# Recognition of an HPr Family Phosphocarrier Protein by a Nanobody

The target is an HPr family phosphocarrier protein from Eubacteriales.

Target sequence: MVTRRIRLETINDVKSFNTKAIHCPYELDLVSGRYKIDGKSIMGIFSLDLSQPIELHLYCEENDPVVKEFDEFAV

Starting nanobody: QVQLQESGGGLVQAGGSLRLSCAASGSTDSIKVMGWYRQAPGKQRELVAVINSRRRLYADSVKGRFTISRDNAKNTVYLQMDSLRPEDTAVYYCNADDPSSDNADYWGQGTQVTVSS

This is the structural model for those sequences.
Amino acid sequence: MVTRRIRLETINDVKSFNTKAIHCPYELDLVSGRYKIDGKSIMGIFSLDLSQPIELHLYCEENDPVVKEFDEFAV
Amino acid sequence: QVQLQESGGGLVQAGGSLRLSCAASGSTDSIKVMGWYRQAPGKQRELVAVINSRRRLYADSVKGRFTISRDNAKNTVYLQMDSLRPEDTAVYYCNADDPSSDNADYWGQGTQVTVSS
């Protein structure tokens, strides 16, 4: 499992992230405090407090090339 | 448990307007987001609009024509649909999400919107 600290500041960030997430072959979760949601769910993403950085949990190996797809959201 | 009840659907001419309502009842305190999806015959269900406490998101096909709003005192979400087109014809579903629940995804029964040319 790979973890990254990310920020989804704008509505376009949310749309872009969700598009990449739904095409990702691995499970991925977003974690904010005690909440853990399916990062492929637009409703789930919108339920989090996006004014703060959140954690991406990506269920792949560290060296998987898919990890780079999410670098644009990293903080 | 949460129940969602849609209303306001019907038949309208192209260029007309409708306002959909979705009233939430039950254990509504932990619902963080509400929204509208639609499904036309033979098509997949698609997102129309979603609202949380800070922001609104619209599908590109409805942006500028539809407005989502929420009355927290009534636990009710609205979809104002203006400049309606025949391609907006679908069953419209209310949806709510609770991030603190394992089964957070609540759906209404749907309301039919039919836009005649």

Both the structures and the outcomes below are computed, read from a structure prediction model's confidence in the interface, and none is measured. Residues are numbered sequentially along each chain.

## Trial 1: Valine 33 to Tyrosine, Isoleucine 51 to Phenylalanine

The reference is the starting nanobody. Val33 lies in its first binding loop, CDR1, and Ile51 in its second, CDR2. With both substitutions made, the variant comes out behind in the prediction, and the reference stays. Each substitution trades a compact aliphatic side chain for a larger aromatic one. The model cannot place either version on the target with confidence, so the contacts do not explain the result.

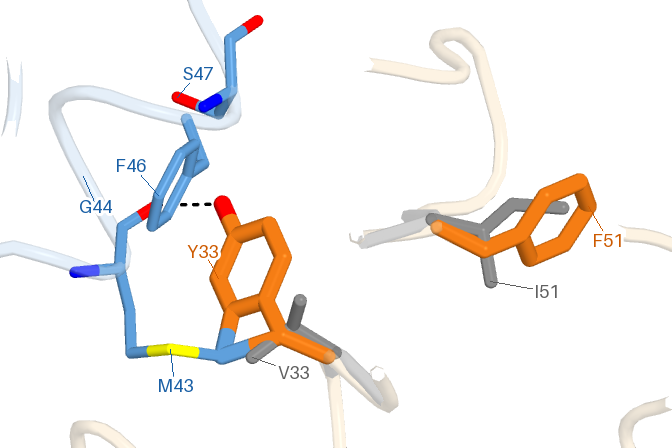
Valine 33 to tyrosine and isoleucine 51 to phenylalanine, with the old binder side chains in gray, the new ones in orange, and target residues Met43, Gly44, Phe46 and Ser47 in blue. Only one of the repeated predictions is pictured each time, with dashes for its possible hydrogen bonds; a bond that most other predictions lack is treated as absent in the text.

## Trial 2: Isoleucine 51 to Leucine, Serine 100 to Glutamate

This pair is predicted to bind worse than the reference, which is kept. In CDR2, leucine has the same size and greasiness as isoleucine but a different branching. In CDR3, the third binding loop, the change at position 100 is more drastic: a small, neutral side chain becomes a longer, negatively charged one. Neither design has a dependable placement, so the loss cannot be assigned to either position.

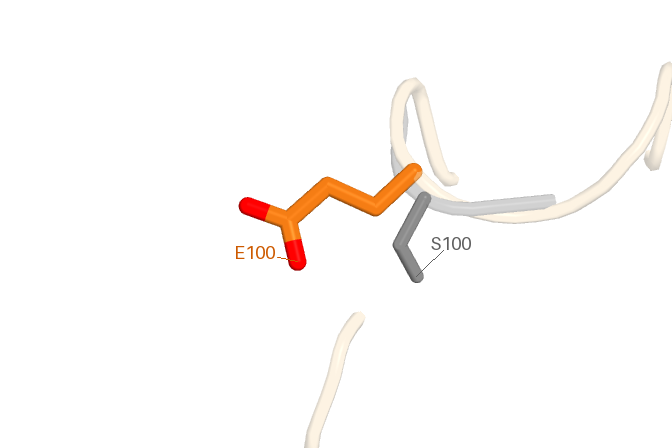
Serine 100 to glutamate in the binder's CDR3, with no target residue close enough to be drawn.

## Trial 3: Lysine 32 to Glycine, Leucine 57 to Threonine

The double variant is a poorer predicted binder, and neither substitution is carried forward. Lys32, in CDR1, loses its whole side chain and with it a positive charge. Leu57, in CDR2, gives way to a smaller side chain with a hydroxyl group. A plausible inference is that the binder loses both charge and greasy surface it could have used, but with no trusted pose before or after, the contacts cannot confirm it.

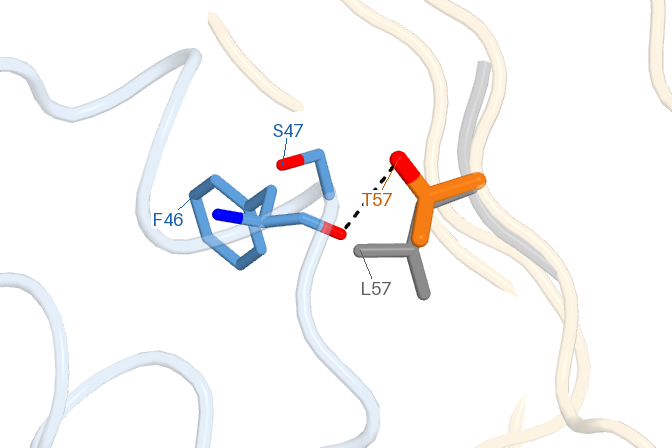
Leucine 57 to threonine in the binder, near target residues Phe46 and Ser47.

## Trial 4: Valine 33 to Leucine, Leucine 57 to Phenylalanine

Here both side chains stay hydrophobic and both grow. The variant nevertheless comes out behind in the prediction, leaving the reference unchanged. Position 33 gains a little aliphatic bulk, while position 57 exchanges a flexible chain for a flat ring. Greasiness alone evidently does not guarantee a gain, though the uncertain placement of both designs hides the reason.

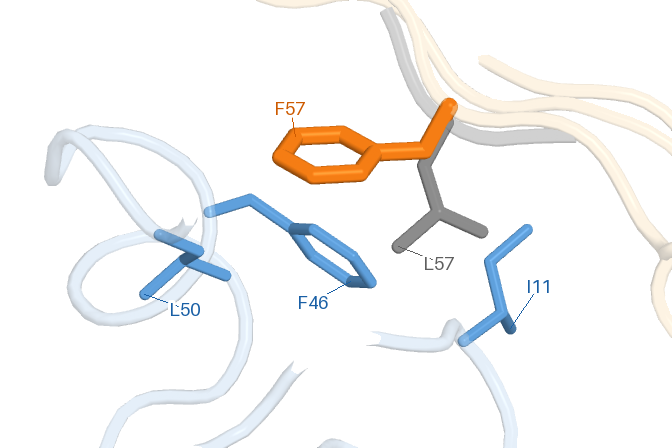
Leucine 57 to phenylalanine in the binder, near target residues Ile11, Phe46 and Leu50.

## Trial 5: Leucine 57 to Asparagine, Serine 100 to Glutamine

Predicted binding is worse with this pair, so the reference stands. At position 57 in CDR2, a hydrophobic side chain becomes a polar amide. At position 100 in CDR3, serine becomes a longer amide without gaining charge. An amide is costly to bury unless it finds hydrogen-bonding partners, which may count against asparagine 57. That remains a guess, because the model offers no reliable contacts for either version.

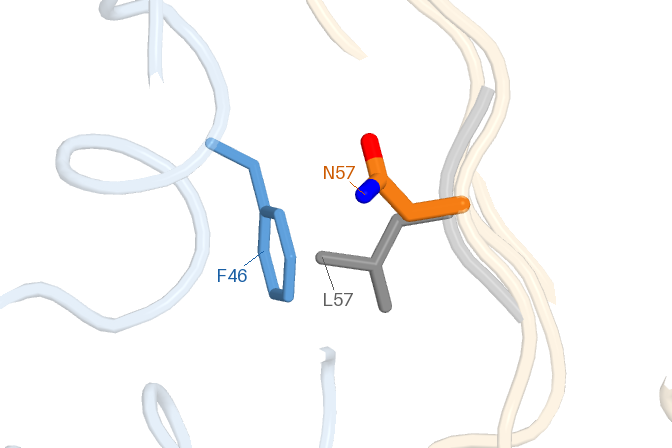
Leucine 57 to asparagine in the binder, near target residue Phe46.

## Trial 6: Isoleucine 51 to Leucine, Arginine 56 to Methionine

Both positions belong to CDR2. The variant is a poorer predicted binder than the reference and is set aside. Leucine at 51 is again a modest change of shape, this time with a new partner. At 56, methionine keeps some of arginine's length but removes its positive charge. Neither complex is placed confidently, and nothing in the contacts separates the two effects.

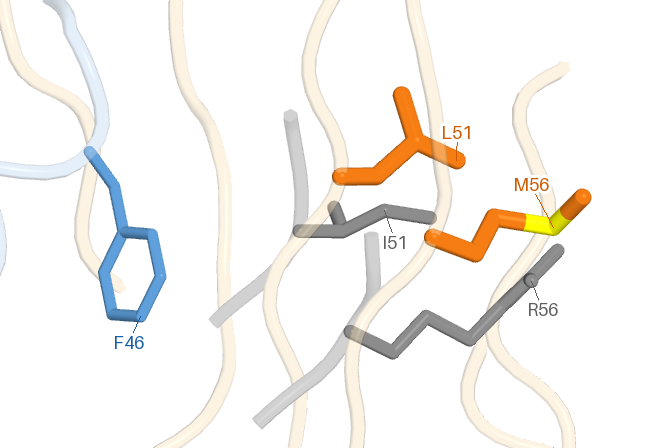
Arginine 56 to methionine and isoleucine 51 to leucine in the binder, near target residue Phe46.

## Trial 7: Valine 50 to Lysine, Asparagine 95 to Histidine

Once more the prediction puts the variant behind, and the reference is retained. Val50 is a compact hydrophobic residue in CDR2, and lysine replaces it with a long, charged chain. Asn95, at the start of CDR3, becomes an aromatic residue with a ring that can carry charge. Burying lysine's charge would be expected to cost energy, but no settled pose shows whether it is buried here.

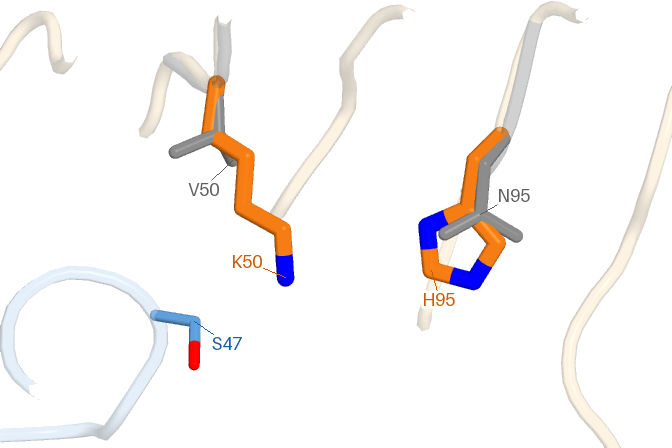
Valine 50 to lysine and asparagine 95 to histidine in the binder, near target residue Ser47.

## Trial 8: Valine 33 to Alanine, Proline 99 to Leucine

This combination comes out ahead in the prediction and becomes the new reference, with both substitutions carried forward. The model now settles on a placement it trusts. In it, the binder's Ala33 in CDR1 rests against target residues Phe46 and Ser47, while Leu99 in CDR3 lies against Tyr35 and Ser47. A likely reading is that a small residue at 33 allows a close approach while leucine at 99 supplies hydrophobic surface, although the two were never tested apart.

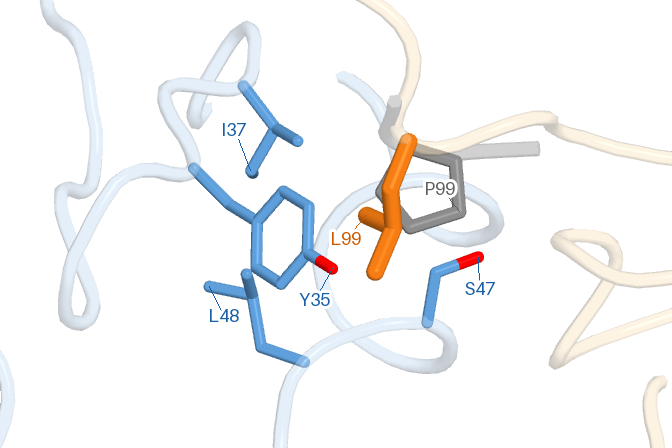
Proline 99 to leucine in the binder, near target residues Tyr35, Ile37, Ser47 and Leu48.

## Trial 9: Serine 100 to Glycine, Asparagine 103 to Serine

The variant is predicted to bind about as well as the reference, which stays in place. Both positions are in CDR3, and both substitutions shorten a polar side chain. Neither residue has a lasting contact with the target, before or after. That fits the flat outcome: trimming side chains that do no work at the interface should change little.

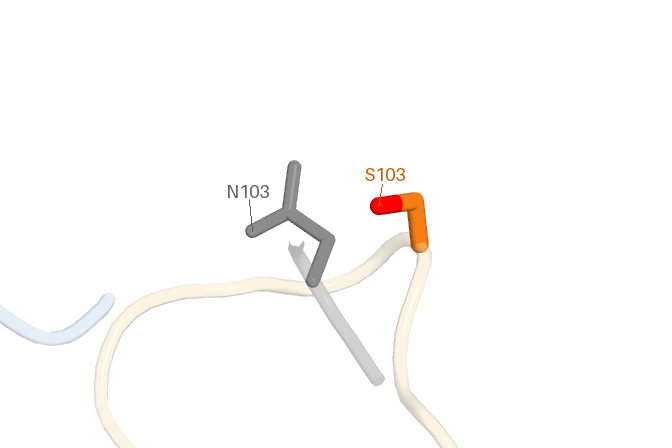
Asparagine 103 to serine in the binder's CDR3, with no target residue close enough to be drawn.

## Trial 10: Glycine 35 to Valine, Leucine 57 to Phenylalanine

Together these make a far poorer predicted binder, and neither is kept. In the reference, Gly35 of CDR1 only grazes the target's Met43, whereas Leu57 of CDR2 lies against Lys15, Ile42 and Phe46. With the substitutions, the trusted placement disappears. Both new side chains are bulkier, so crowding is a reasonable inference, but the trial does not show which position matters more.

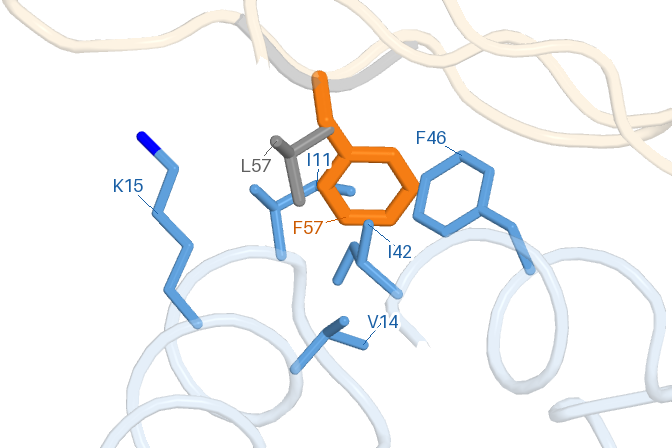
Leucine 57 to phenylalanine in the binder, near target residues Ile11, Val14, Lys15, Ile42 and Phe46.

## Trial 11: Lysine 32 to Glutamate, Leucine 99 to Methionine

The prediction ranks this variant behind, so the reference remains. Lys32 had been resting on target Ser47, and Leu99 on Tyr35 and Ser47. Glutamate reverses the charge at 32, while methionine keeps 99 hydrophobic but makes it longer and more flexible. Confidence in the pose is lost, and the reversed charge may be the more disruptive change, though the pairing leaves that open.

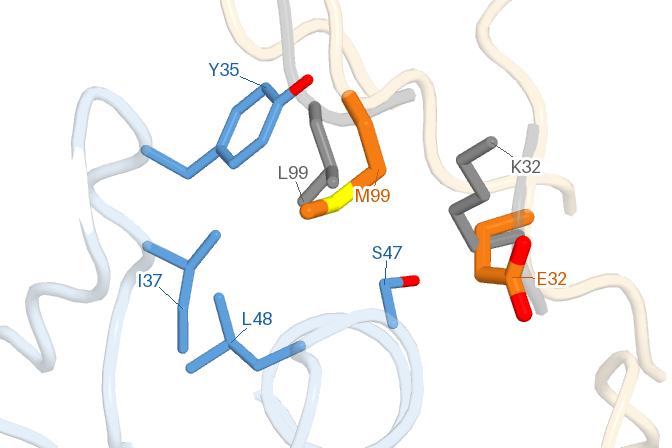
Leucine 99 to methionine and lysine 32 to glutamate in the binder, near target residues Tyr35, Ile37, Ser47 and Leu48.

## Trial 12: Glycine 35 to Alanine, Asparagine 52 to Arginine

This variant is predicted to bind worse, and the reference is kept. It still has a confident pose, but a shifted one. In the reference, the side chain of Asn52 in CDR2 hydrogen-bonds to the backbone of target Phe46 and packs against that residue. Arginine instead bonds to the backbone of Ser47 and Leu48 and reaches Asp49. Ala35 now presses on Met43, yet the binder's Tyr37 and Val50 both lose their contact with it, and Leu47 trades Ile42 for Ile11 and Phe46. The larger side chains probably push the binder out of its earlier fit.

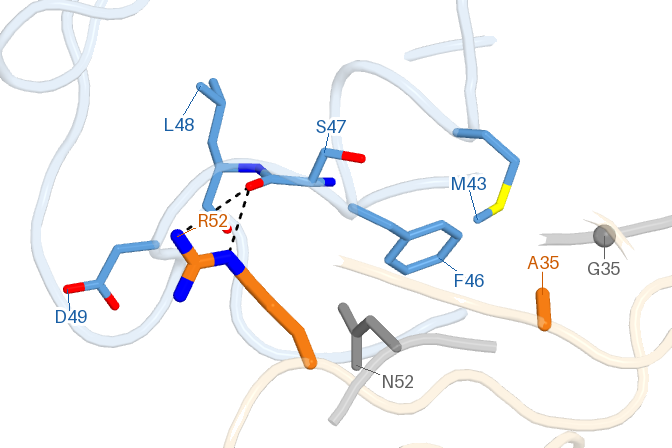
Asparagine 52 to arginine and glycine 35 to alanine in the binder, near target residues Met43, Phe46, Ser47, Leu48 and Asp49.

## Trial 13: Glycine 35 to Leucine, Isoleucine 51 to Serine

The variant falls far behind in the prediction, and the reference holds. Neither original residue does much directly: Gly35 brushes target Met43, and Ile51 brushes Phe46. Even so, the confident placement vanishes when leucine adds bulk at 35 and serine removes hydrophobic surface at 51. Crowding at 35 could explain much of this, but the slight contacts alone do not account for so large a loss.

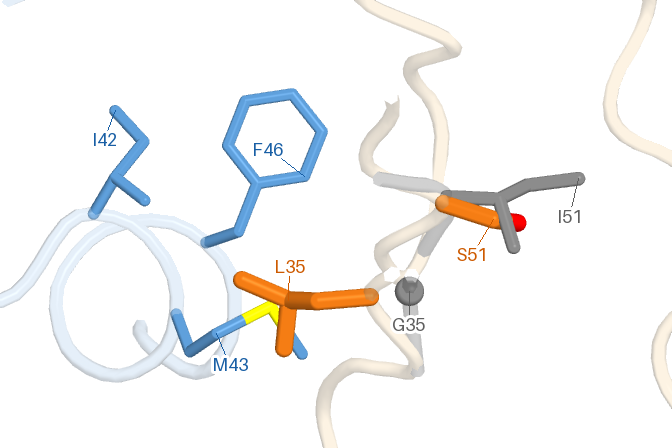
Glycine 35 to leucine and isoleucine 51 to serine in the binder, near target residues Ile42, Met43 and Phe46.

## Trial 14: Alanine 33 to Leucine, Leucine 57 to Isoleucine

Predicted binding is much worse, and both substitutions are dropped. Ala33 had been packed against target Phe46 and Ser47, and Leu57 against Lys15, Ile42 and Phe46. Both replacements are hydrophobic, yet the model no longer finds a dependable pose. Leucine is considerably larger than alanine, while isoleucine merely moves the branch point of leucine, so shape rather than polarity is the likelier problem.

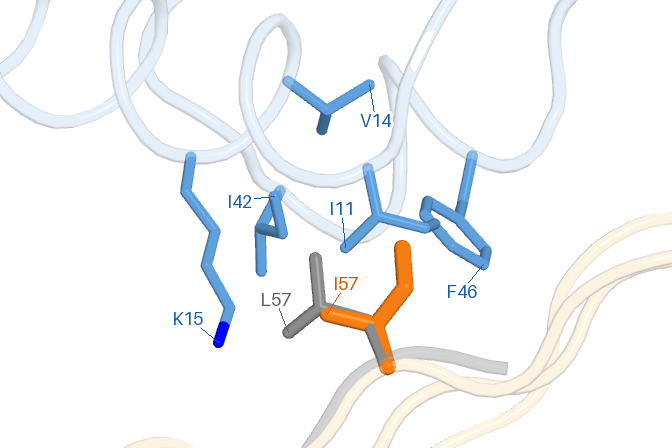
Leucine 57 to isoleucine in the binder, near target residues Ile11, Val14, Lys15, Ile42 and Phe46.

## Trial 15: Arginine 56 to Threonine, Aspartate 97 to Phenylalanine

This is a far better predicted binder, and both substitutions enter the new reference. At 56 in CDR2, the contact is equally light before and after, a brush against target Ile11 and Phe46. At 97 in CDR3, aspartate touched only Met43, whereas phenylalanine covers Ile37, Met43, Gly44 and Ser47. Swapping a charged side chain for an aromatic one suits this largely hydrophobic patch, which probably explains much of the gain, though threonine's share is untested.

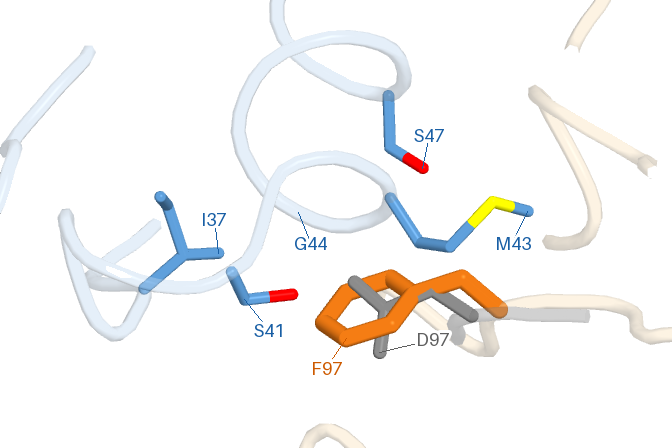
Aspartate 97 to phenylalanine in the binder, near target residues Ile37, Ser41, Met43, Gly44 and Ser47.

## Trial 16: Methionine 34 to Threonine, Serine 100 to Glycine

The pair comes out ahead in the prediction, and both substitutions are carried forward. The contacts give little reason for it. Position 34, in CDR1, grazes target Met43 with either side chain. Ser100 loses a faint touch on Tyr35 when it becomes glycine, and the binder's Arg55 no longer packs on Phe46. Glycine at 100 made little difference in trial 9, alongside another substitution, which hints that threonine 34 may contribute here, without proving it.

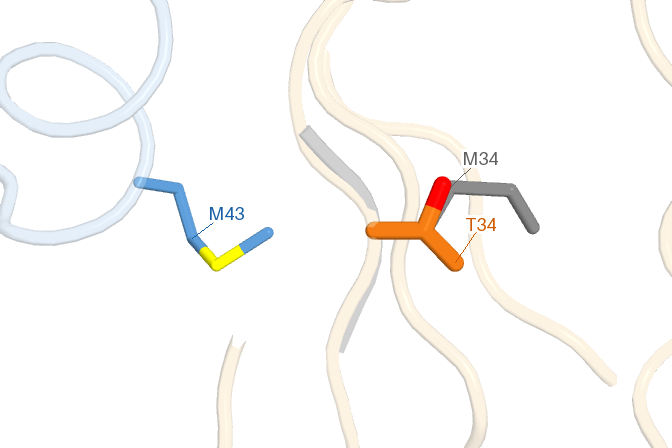
Methionine 34 to threonine in the binder, near target residue Met43.

## Trial 17: Arginine 55 to Glycine, Threonine 56 to Isoleucine

The variant is predicted to bind far worse, and the reference stays. In that reference, the side chain of Arg55 in CDR2 hydrogen-bonds to the backbone of target Glu9 and packs on Ile11. Glycine has no side chain to do either. Isoleucine at 56 still brushes Ile11 but no longer reaches Phe46. Nearby, Leu57 loses Val14 and the backbone of Tyr58 loses its hydrogen bond to Lys15, while a new contact between Arg54 and target Ser51 does not make up the difference. Loss of the arginine's anchoring is the likeliest cause, although both positions changed together.

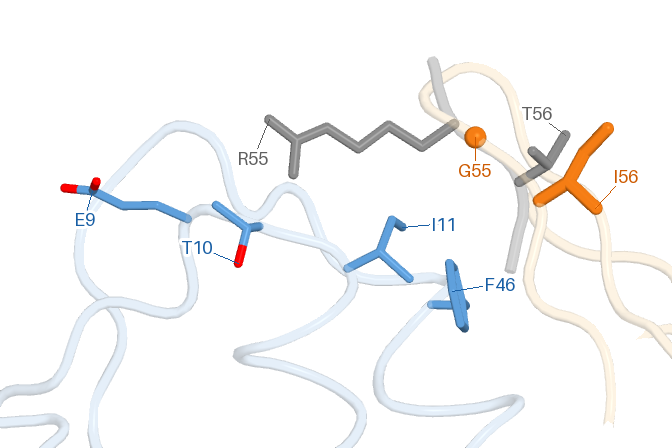
Arginine 55 to glycine and threonine 56 to isoleucine in the binder, near target residues Glu9, Thr10, Ile11 and Phe46.

## The Overall Best Design

The best design is the one from trial 16. It carries alanine 33, threonine 34, threonine 56, phenylalanine 97, leucine 99 and glycine 100, and is predicted to bind far better than the starting nanobody.

Final nanobody: QVQLQESGGGLVQAGGSLRLSCAASGSTDSIKATGWYRQAPGKQRELVAVINSRRTLYADSVKGRFTISRDNAKNTVYLQMDSLRPEDTAVYYCNAFDLGSDNADYWGQGTQVTVSS

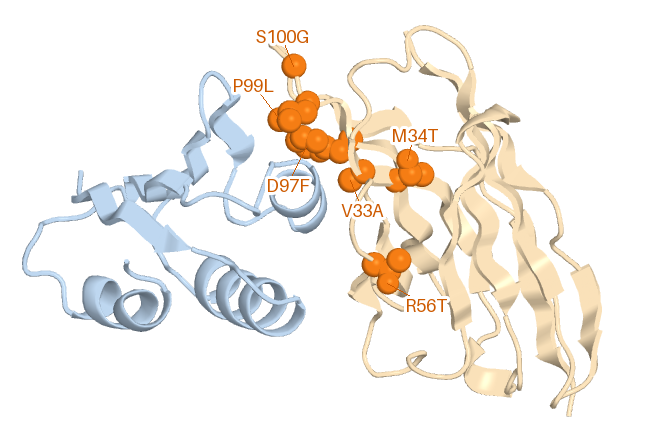
The whole final complex, with the target in pale blue, the binder in pale orange, and the side chains that differ from the start as orange spheres.

## What This Target Wants from a Binder

The predictions favor a binder that covers the target's hydrophobic patch around Ile37, Ile42, Met43 and Phe46, and secures its edges with polar contacts. In CDR3, position 97 calls for a large aromatic side chain and position 99 for leucine. Val50 adds compact hydrophobic contact with Met43 and Phe46, while the framework residues Tyr37 and Leu47 reach Met43 and Ile42.

Leu57 deserves protection. It packs on Ile11, Val14, Lys15 and Phe46, and threonine, asparagine, phenylalanine and isoleucine all lose there, though always alongside another substitution.

Polar residues work best at defined points. The side chains of Asn52, Arg55 and Asn103 hydrogen-bond to the backbone of target Phe46, Glu9 and Lys36 respectively, and Asp60 forms a salt bridge with Lys15. Asn103 gained its role only in later designs, so the neutral result for serine in trial 9 may no longer apply.

Close packing also needs small residues. Alanine is the favored choice at 33, where tyrosine and leucine fall behind, and glycine at 35, where alanine, valine and leucine do. The predictions advise against adding bulk at either position, placing a charge at 97, or removing lysine's positive charge at 32. Because nearly every lesson comes from paired substitutions, each is best treated as a hypothesis to test one residue at a time.